Target, OR486: MPSEEEEKRRAKQVAKEKILEQNPSSKVQVRRVQKQGNTIRVELEITENGKKTNITVEVEKQGNTFTVKRITETVGSLEHHHHHH

Starting antibody Fv, with heavy and light chains each numbered sequentially: VH: DVQLQESGPSLVKPSQTLSLTCSVTGDSITSDDWSWIRKFPGNRLEYMGYVDTDGNTYYNPSLKSRISITRDTSKNQYYLDLNSVTTEDTATYYCANDGLEYWGQGTLVTVSA VL: DIVLTQSPATLSVTPGNSVSLSCRASQSVLRSLHWYQQKSHESPRLLIKYASYSESGIPSRFRGRGRGTRFRLSINSVETEDFGMYFCQQSLVSPDTFGGGTKLEIK

The predicted pose of the binder on its target:
Amino acid sequence: MPSEEEEKRRAKQVAKEKILEQNPSSKVQVRRVQKQGNTIRVELEITENGKKTNITVEVEKQGNTFTVKRITETVGSLEHHHHHH
Amino acid sequence: DVQLQESGPSLVKPSQTLSLTCSVTGDSITSDDWSWIRKFPGNRLEYMGYVDTDGNTYYNPSLKSRISITRDTSKNQYYLDLNSVTTEDTATYYCANDGLEYWGQGTLVTVSA
Amino acid sequence: DIVLTQSPATLSVTPGNSVSLSCRASQSVLRSLHWYQQKSHESPRLLIKYASYSESGIPSRFRGRGRGTRFRLSINSVETEDFGMYFCQQSLVSPDTFGGGTKLEIK
């Protein structure tokens, strides 16, 4: 069974790959990873054309499978929710 | 931009501890995982381990209990200690972030009597 | 540990020609395979992440493909600054491992 450290690492990899799939030219930097039960929240900073955006990716662990469940994007004072499964 | 710089001795005697410092600028070390990698003569690369955002560590089993990675968040530095070195530990040592996107310049450490 | 086997060990090419470098994993690494260039006296430089996504600032002549156990890095119209070592690296299964490298040299 993977340790919490390995779970966080796998969640980060899944989150980064998902964001790159949607934003291939972006620079993606992980800022924080928090585990809450079977949900791992990956907070990212995305840089594209010099502009920085904060995104949270929620990854759910189901057995040994890690699946993106929710992407939340913050732009200025507005929050924009993106749902992915 | 994130920059990393290795520092430490270039010559270490067998049985001693190899100790290196990585100084990070342009980002907080609490915001990423930070790795040590080494390159042996003959171009073989080995991933040694990392310290994560919470200060927890992972070490390559090939290094077992010889390796320790620590950090000092107030100095924005992290460290490699490799105990009981032999001539087989002669390599160029690199620090890098998670994803190995940013690398230090590397520092050659020679283990010799 | 996952073994990454790179071939060929050395590839001699005349500038202007195209090449393809191979990396084979001993078990599936999905798409968690990355490519690095290392020129003499330099640190490794990330070229391609997650099999096919170019790192910022990498020339478009570098293209990655593959998934599972078989991966390739293509360099279209090799330029003189491209000579050096190329490594693949997997990050799916701990510990991360690197291939033995391919040396790209002038013919």

All structures here are computed, and every verdict on binding comes from a prediction about the interface, not from a measurement.

## Step 1: light R31F

With light R31F in CDR-L1, predicted affinity falls sharply from that of the starting design. The arginine lies against target E17 and forms a salt bridge with it, whereas the variant cannot be placed reliably on the target. Phenylalanine has no charge to offer the carboxylate, which probably accounts for the loss.

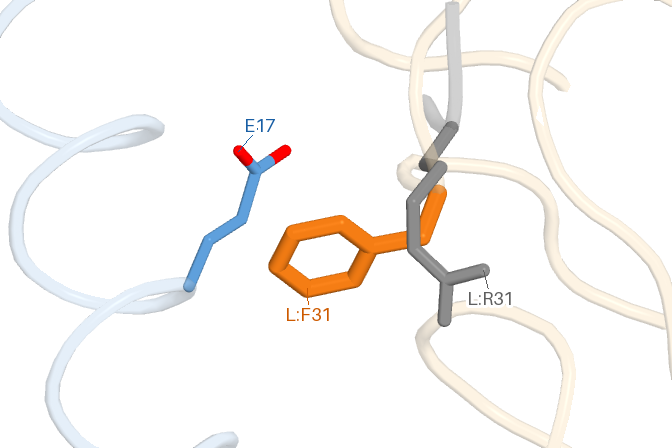
Light R31F beside target E17, with the old side chain in gray, the new one in orange and the target in blue. Each close-up shows one of several predicted models, with close polar atoms joined by dashes; only those that persist from model to model count as bonds in the text.

## Step 2: heavy N56D

Heavy N56D in CDR-H2 leaves predicted affinity essentially unchanged. Neither side chain keeps a steady hold on the target, so the added charge has no evident partner. Heavy D98 loses its salt bridge to target K12 at no apparent cost. The starting sequence remains the working design.

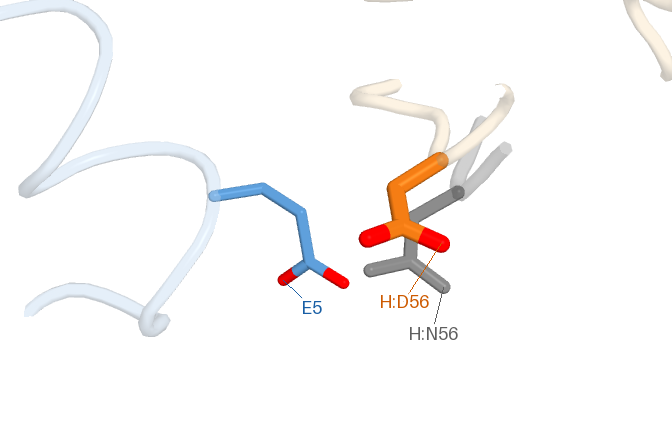
Heavy N56D, shown with target E5.

## Step 3: heavy E101D

Heavy E101D in CDR-H3 is predicted to strengthen binding and enters the working design. The glutamate only grazes target K16 and V28, while the aspartate forms a salt bridge with target K27. Shortening the side chain by a methylene appears to put the same charge in a more useful place. Light S94 also gains a hydrogen bond to target R9.

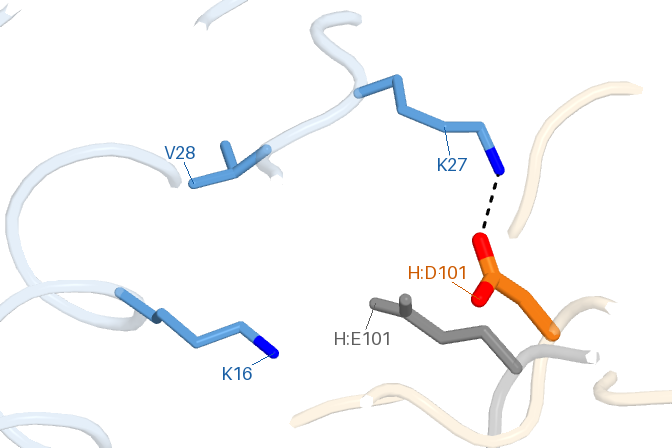
Heavy E101D with target K16, K27 and V28.

## Step 4: heavy D98Y + light D96E

The modelled interface deteriorates severely under heavy D98Y + light D96E, in CDR-H3 and CDR-L3. In the working design, heavy D98 forms salt bridges with target K12 and K16, and light D96 with target R9. The variant has no dependable binding geometry. Putting a neutral ring between lysines is a plausible cause, but the longer light-chain acid may contribute too.

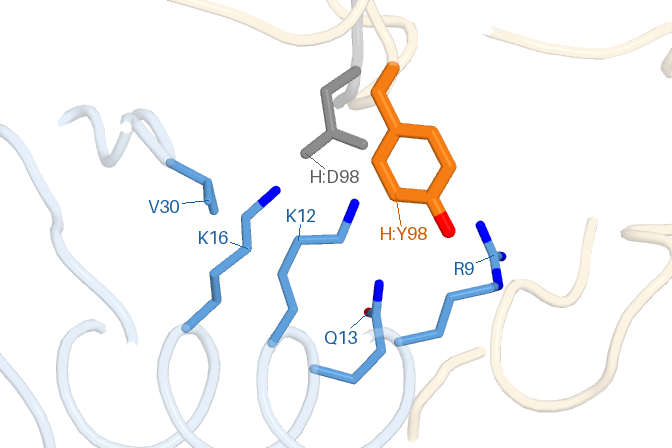
Heavy D98Y, overlaid on the earlier design's pose, with target R9, K12, Q13, K16 and V30.

## Step 5: heavy T53Y

Predicted affinity falls with heavy T53Y in CDR-H2. The threonine rests against target R31 and hydrogen-bonds to its backbone. With tyrosine, the placement of the antibody becomes uncertain, so the new contacts cannot be read. The ring may be too large to sit this close to the target strand.

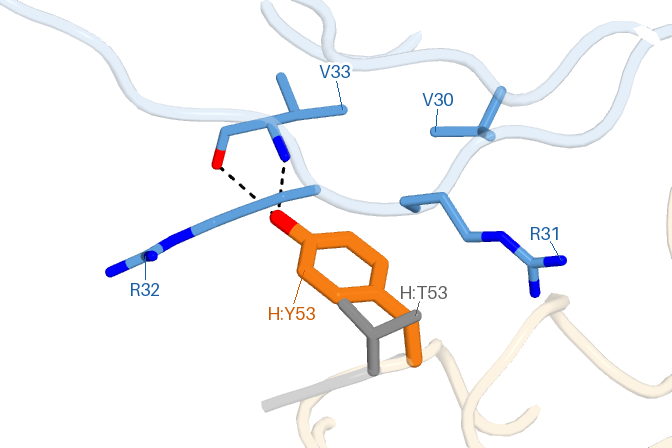
Heavy T53Y alongside target V30, R31, R32 and V33.

## Step 6: heavy D98W + light S91W

Heavy D98W + light S91W, in CDR-H3 and CDR-L3, is predicted to weaken binding greatly. The substitutions remove the acid that pairs with target K12 and K16, along with a serine that hydrogen-bonds to target Q13 and, through its backbone, to target R9. No convincing complex emerges. Bulky indoles probably suit this polar helix face poorly, although their effects cannot be separated.

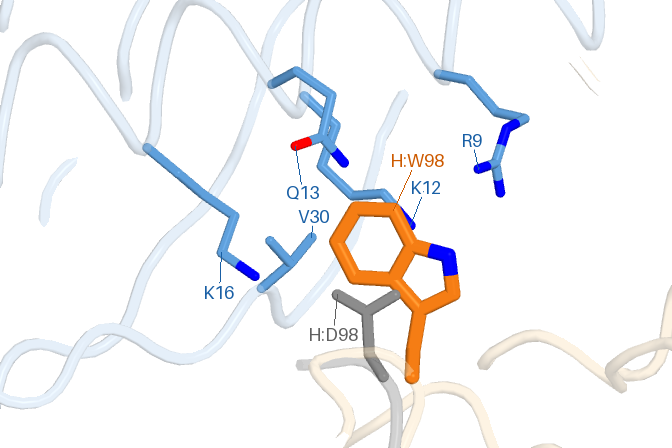
Heavy D98W, superposed on the earlier design's pose, with target R9, K12, Q13, K16 and V30.

## Step 7: heavy D98E

Predicted affinity rises with heavy D98E, which is carried forward. Glutamate preserves the salt bridges to target K12 and K16. Light S91 gains a backbone hydrogen bond to target Q13, while light Y50 loses its hydrogen bond to that residue and its packing against target E17. The bond from light S94 to target R9 also disappears. The longer acid may reach the lysines more comfortably, but this mixed exchange does not clearly explain the gain.

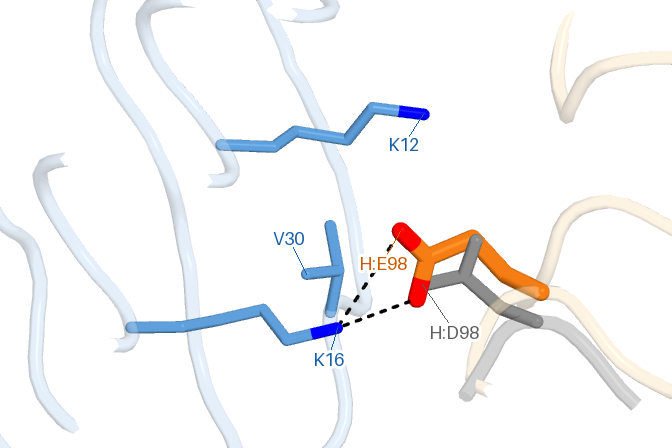
Heavy D98E with target K12, K16 and V30.

## Step 8: heavy S31H + G99A

With heavy S31H + G99A, in CDR-H1 and CDR-H3, the modelled interface deteriorates markedly. The histidine leans on target R31, replacing the serine's backbone hydrogen bond to it. The glycine brushes target K16, whereas alanine makes no lasting contact. Light Y50 regains its packing against target E17, but heavy E98 loses its salt bridge to target K12. The added methyl may disturb CDR-H3, though either substitution could be responsible.

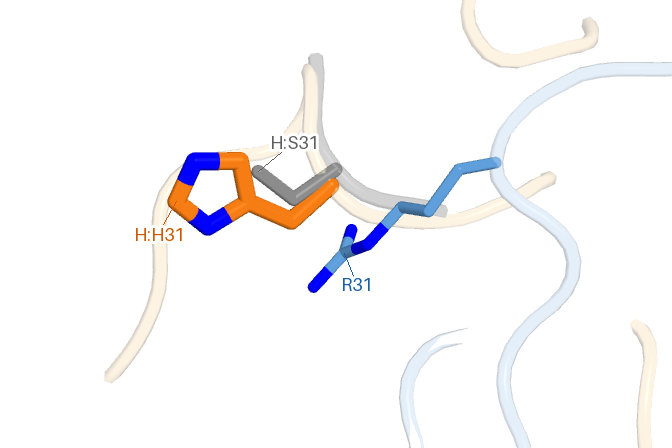
Heavy S31H at target R31, with the old binder overlaid on the new pose.

## Step 9: heavy Y58N

Heavy Y58N in CDR-H2 is predicted to weaken binding. The tyrosine lies against target E5, while the smaller asparagine only skims target E6. Heavy D52 now sits close to the like charge of target E5. Light Y50 recovers contacts with target Q13 and E17, and light S91 loses its backbone bond to target Q13. Lost ring packing and repulsion between acids together offer a likely explanation.

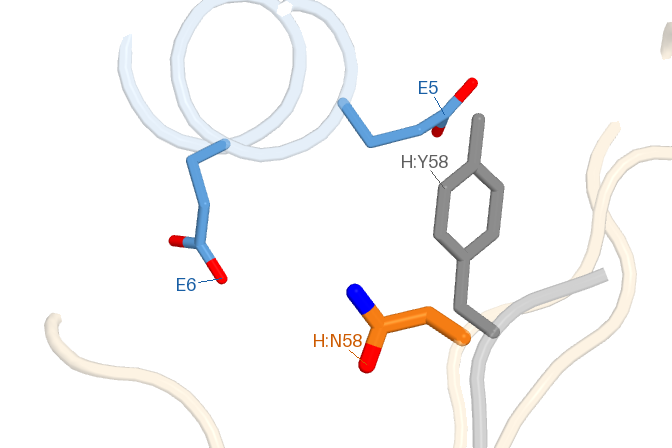
Heavy Y58N near target E5 and E6.

## Step 10: heavy G99L

Predicted affinity falls steeply with heavy G99L. Leucine packs against target K16, which the glycine hardly reaches, and light Y50 gains a hydrogen bond to target Q13. However, heavy E98 loses its salt bridge to target K12, as in the alanine-containing variant. A similar loss is tolerated in step 2, so the underlying problem may be a loop shape that depends on glycine.

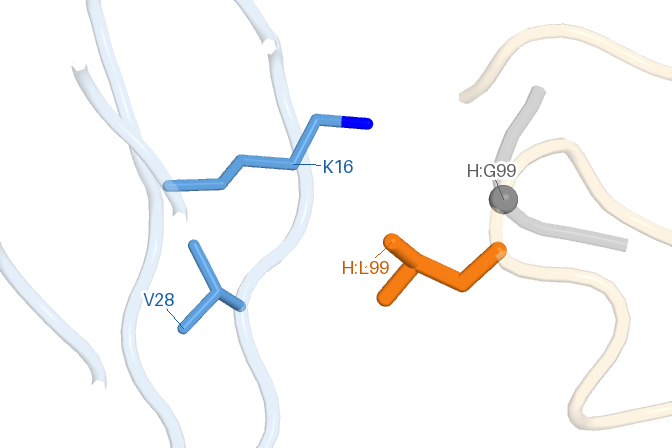
Heavy G99L with target K16 and V28.

## Step 11: light Y50H

Light Y50H in CDR-L2 makes the modelled interface deteriorate badly. The tyrosine spreads across target Q13, K16 and L20 on successive helical turns, and the histidine variant finds no well-defined position. A smaller, more polar ring probably cannot cover the leucine and the aliphatic parts of its neighbours as effectively.

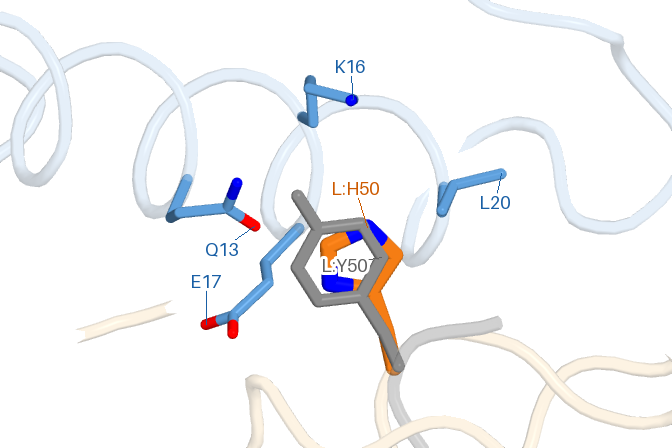
Light Y50H with target Q13, K16, E17 and L20.

## Step 12: light R31K

Light R31K is predicted to weaken binding. Lysine still lies against target E17 but does not form the arginine's salt bridge, and light S91 loses its backbone hydrogen bond to target Q13. Taken with the larger loss for phenylalanine, this suggests that a flexible cation is only a partial substitute for the reach and geometry of the guanidinium group.

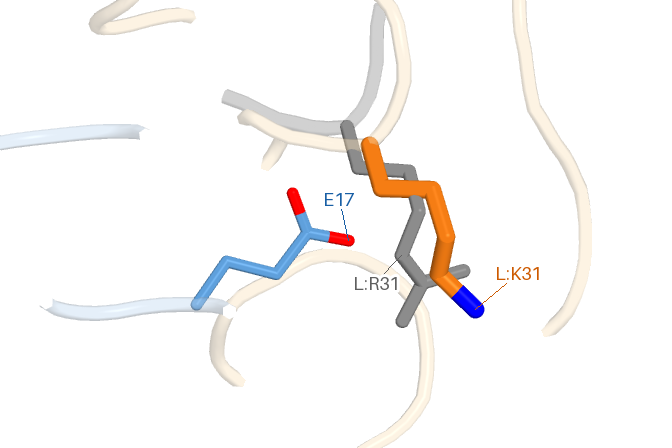
Light R31K beside target E17.

## Step 13: heavy D32G + light V93Q

The modelled interface improves with heavy D32G + light V93Q, in CDR-H1 and CDR-L3, and both join the working design. The aspartate has only glancing contact with target Q29 and V30, whereas glycine makes a backbone-to-backbone hydrogen bond with target R31. Light Q93 just reaches target R9, where valine had no steady contact.

Heavy S31 gives up its backbone bond to target R31. Meanwhile, heavy T53 bonds to the backbone of target R31 and packs against target R32, which gains a salt bridge with heavy D54. Glycine may let the heavy loops settle against the strand, but neither substitution is tested alone.

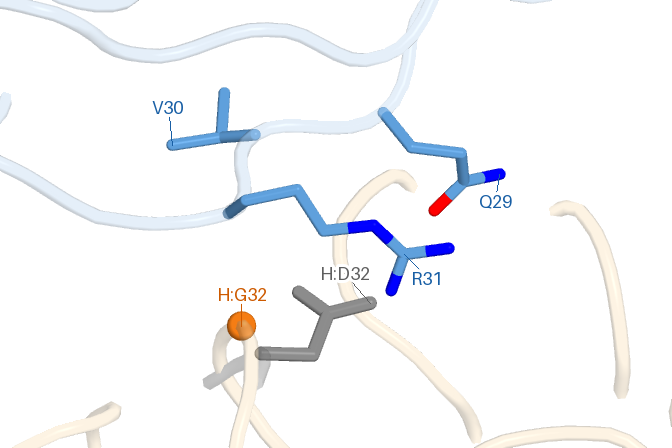
Heavy D32G alongside target Q29, V30 and R31.

## Step 14: heavy T53D

Heavy T53D is predicted to strengthen binding and is retained. Aspartate keeps the packing against target R32 but lacks the threonine's hydrogen bond to the backbone of target R31. Heavy D54 also loses its salt bridge to target R32. The contacts do not explain the gain, although a small acid may suit this arginine-rich strand through longer-range attraction.

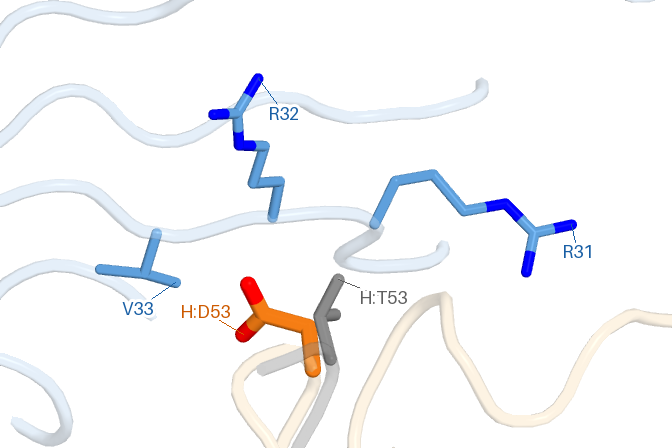
Heavy T53D with target R31, R32 and V33.

## Step 15: light S91W + S94E

A large fall in predicted affinity follows light S91W + S94E in CDR-L3. Light S91 makes backbone hydrogen bonds to target R9 and Q13, and light S94 sits at the fringe of target E5 and R9. The variant cannot be positioned with confidence. Tryptophan may push the loop off the helix, consistent with step 6, but it is never tested alone, and the new glutamate could also repel target E5.

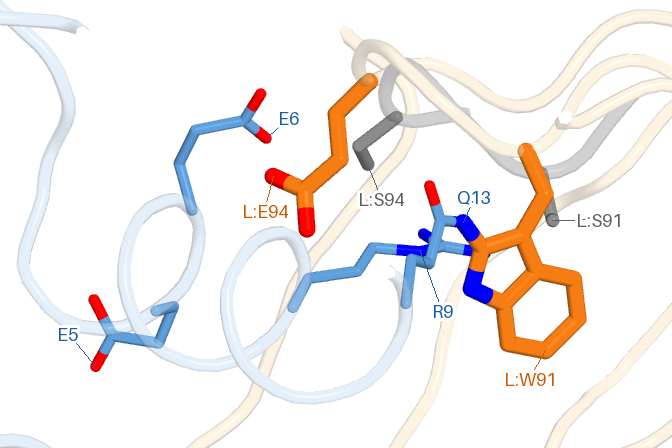
Light S91W + S94E with target E5, E6, R9 and Q13.

## Step 16: heavy D53T + D101E

Heavy D53T + D101E restores the starting residues at both positions, and predicted affinity falls. Threonine keeps the packing against target R32 and recovers its bond to the backbone of target R31. Glutamate retains a hydrogen bond to target Q29 but loses the salt bridge to target K27.

Elsewhere, heavy D54 pairs again with target R32 and the backbone of heavy E98 bonds to target Q29, while heavy Y50 and Y102 lose their packing against target E5 and K27, respectively. The result agrees with steps 3 and 14, and looser engagement of target K27 is a plausible contributor.

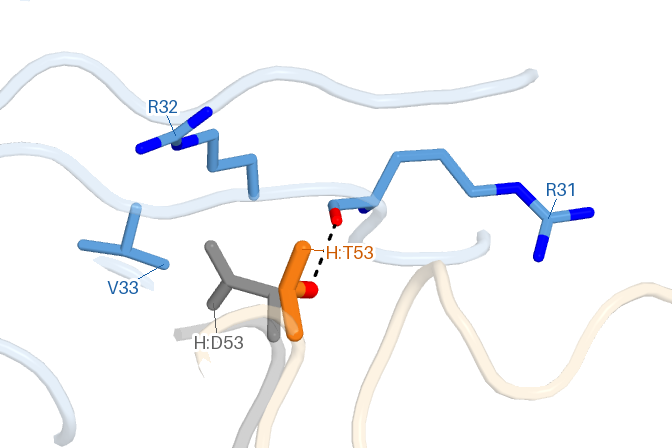
Heavy D53T with target R31, R32 and V33.

## Step 17: heavy G99R + light S32A

Under heavy G99R + light S32A, in CDR-H3 and CDR-L1, the modelled interface deteriorates drastically. The glycine and serine make only marginal contact with target K16 and Q13, respectively, yet the variant yields no trustworthy arrangement. Arginine brings bulk to a position where leucine fares poorly, and positive charge next to a target lysine. It is the likelier cause, although a cost from alanine cannot be excluded.

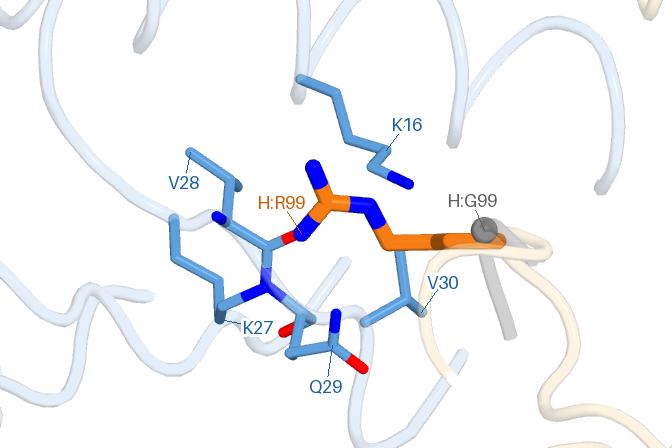
Heavy G99R, laid over the earlier design's pose, with target K16, K27, V28, Q29 and V30.

## Step 18: light R31N + Y53R

Light R31N + Y53R, in CDR-L1 and CDR-L2, is predicted to weaken binding substantially. Asparagine scarcely reaches target E17, giving up the salt bridge and packing there. Light R53 keeps the tyrosine's contact with target L20 but not with target P24. Light S94 gains a hydrogen bond to target R9, but heavy Y50 disengages from target E5 and light Y50 stops packing against target Q13. Steps 1 and 12 suggest that losing light R31 explains at least part of the decline.

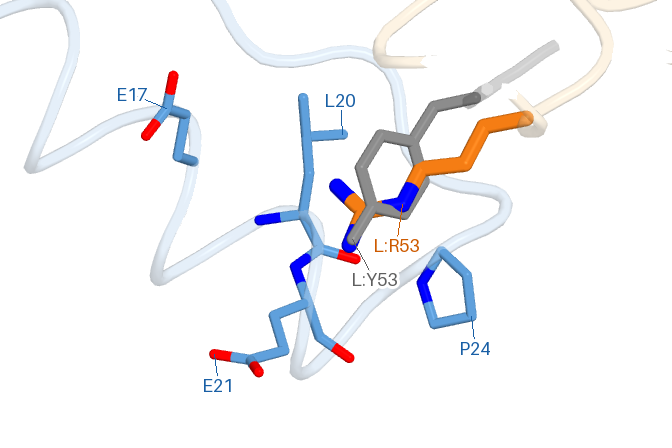
Light Y53R with target E17, L20, E21 and P24.

## The resulting design

The best design overall is the working design from step 14, which carries heavy D32G + T53D + D98E + E101D and light V93Q. Its interface is modelled with confidence, and its predicted affinity is far above that of the start.

Final sequence: VH: DVQLQESGPSLVKPSQTLSLTCSVTGDSITSGDWSWIRKFPGNRLEYMGYVDDDGNTYYNPSLKSRISITRDTSKNQYYLDLNSVTTEDTATYYCANEGLDYWGQGTLVTVSA VL: DIVLTQSPATLSVTPGNSVSLSCRASQSVLRSLHWYQQKSHESPRLLIKYASYSESGIPSRFRGRGRGTRFRLSINSVETEDFGMYFCQQSLQSPDTFGGGTKLEIK

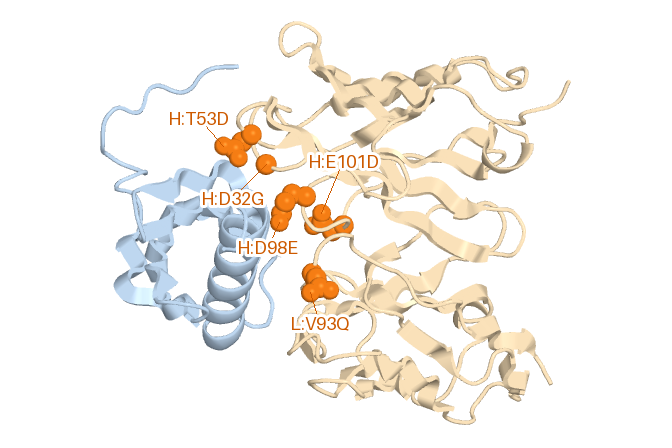
The whole final complex, with the target in pale blue, the binder in pale orange and side chains that differ from the start as orange spheres.

## What the predictions favor

The predictions favor acids of suitable length opposite the target's basic residues. In the final model, heavy D27 pairs with target R31, heavy D33 with target K12, heavy E98 with target K16 and light D96 with target R9, while heavy D101 and light E55 share target K27. Glutamate is preferred at heavy 98, but aspartate at heavy 101. Opposite target E17, light 31 does best as arginine, which even lysine does not replace.

Along the target strand, small residues and hydrogen bonds appear to suit. Heavy G32, introduced together with light Q93, bonds to the backbone of target R31, heavy D53 rests against target R32, and heavy N97 and D101 bond to target Q29. Along the helix and the adjoining loop, tyrosines supply much of the packing: heavy Y50 and Y58 at target E5, light Y50 across target Q13, K16 and L20, and light Y53 at target L20 and P24.

The predictions argue against trading heavy Y58 or light Y50 for smaller polar residues, placing a large ring at heavy 53, or replacing glycine at heavy 99. Aromatic residues at heavy 98 and light 91 also look unfavorable, although that evidence comes only from paired substitutions.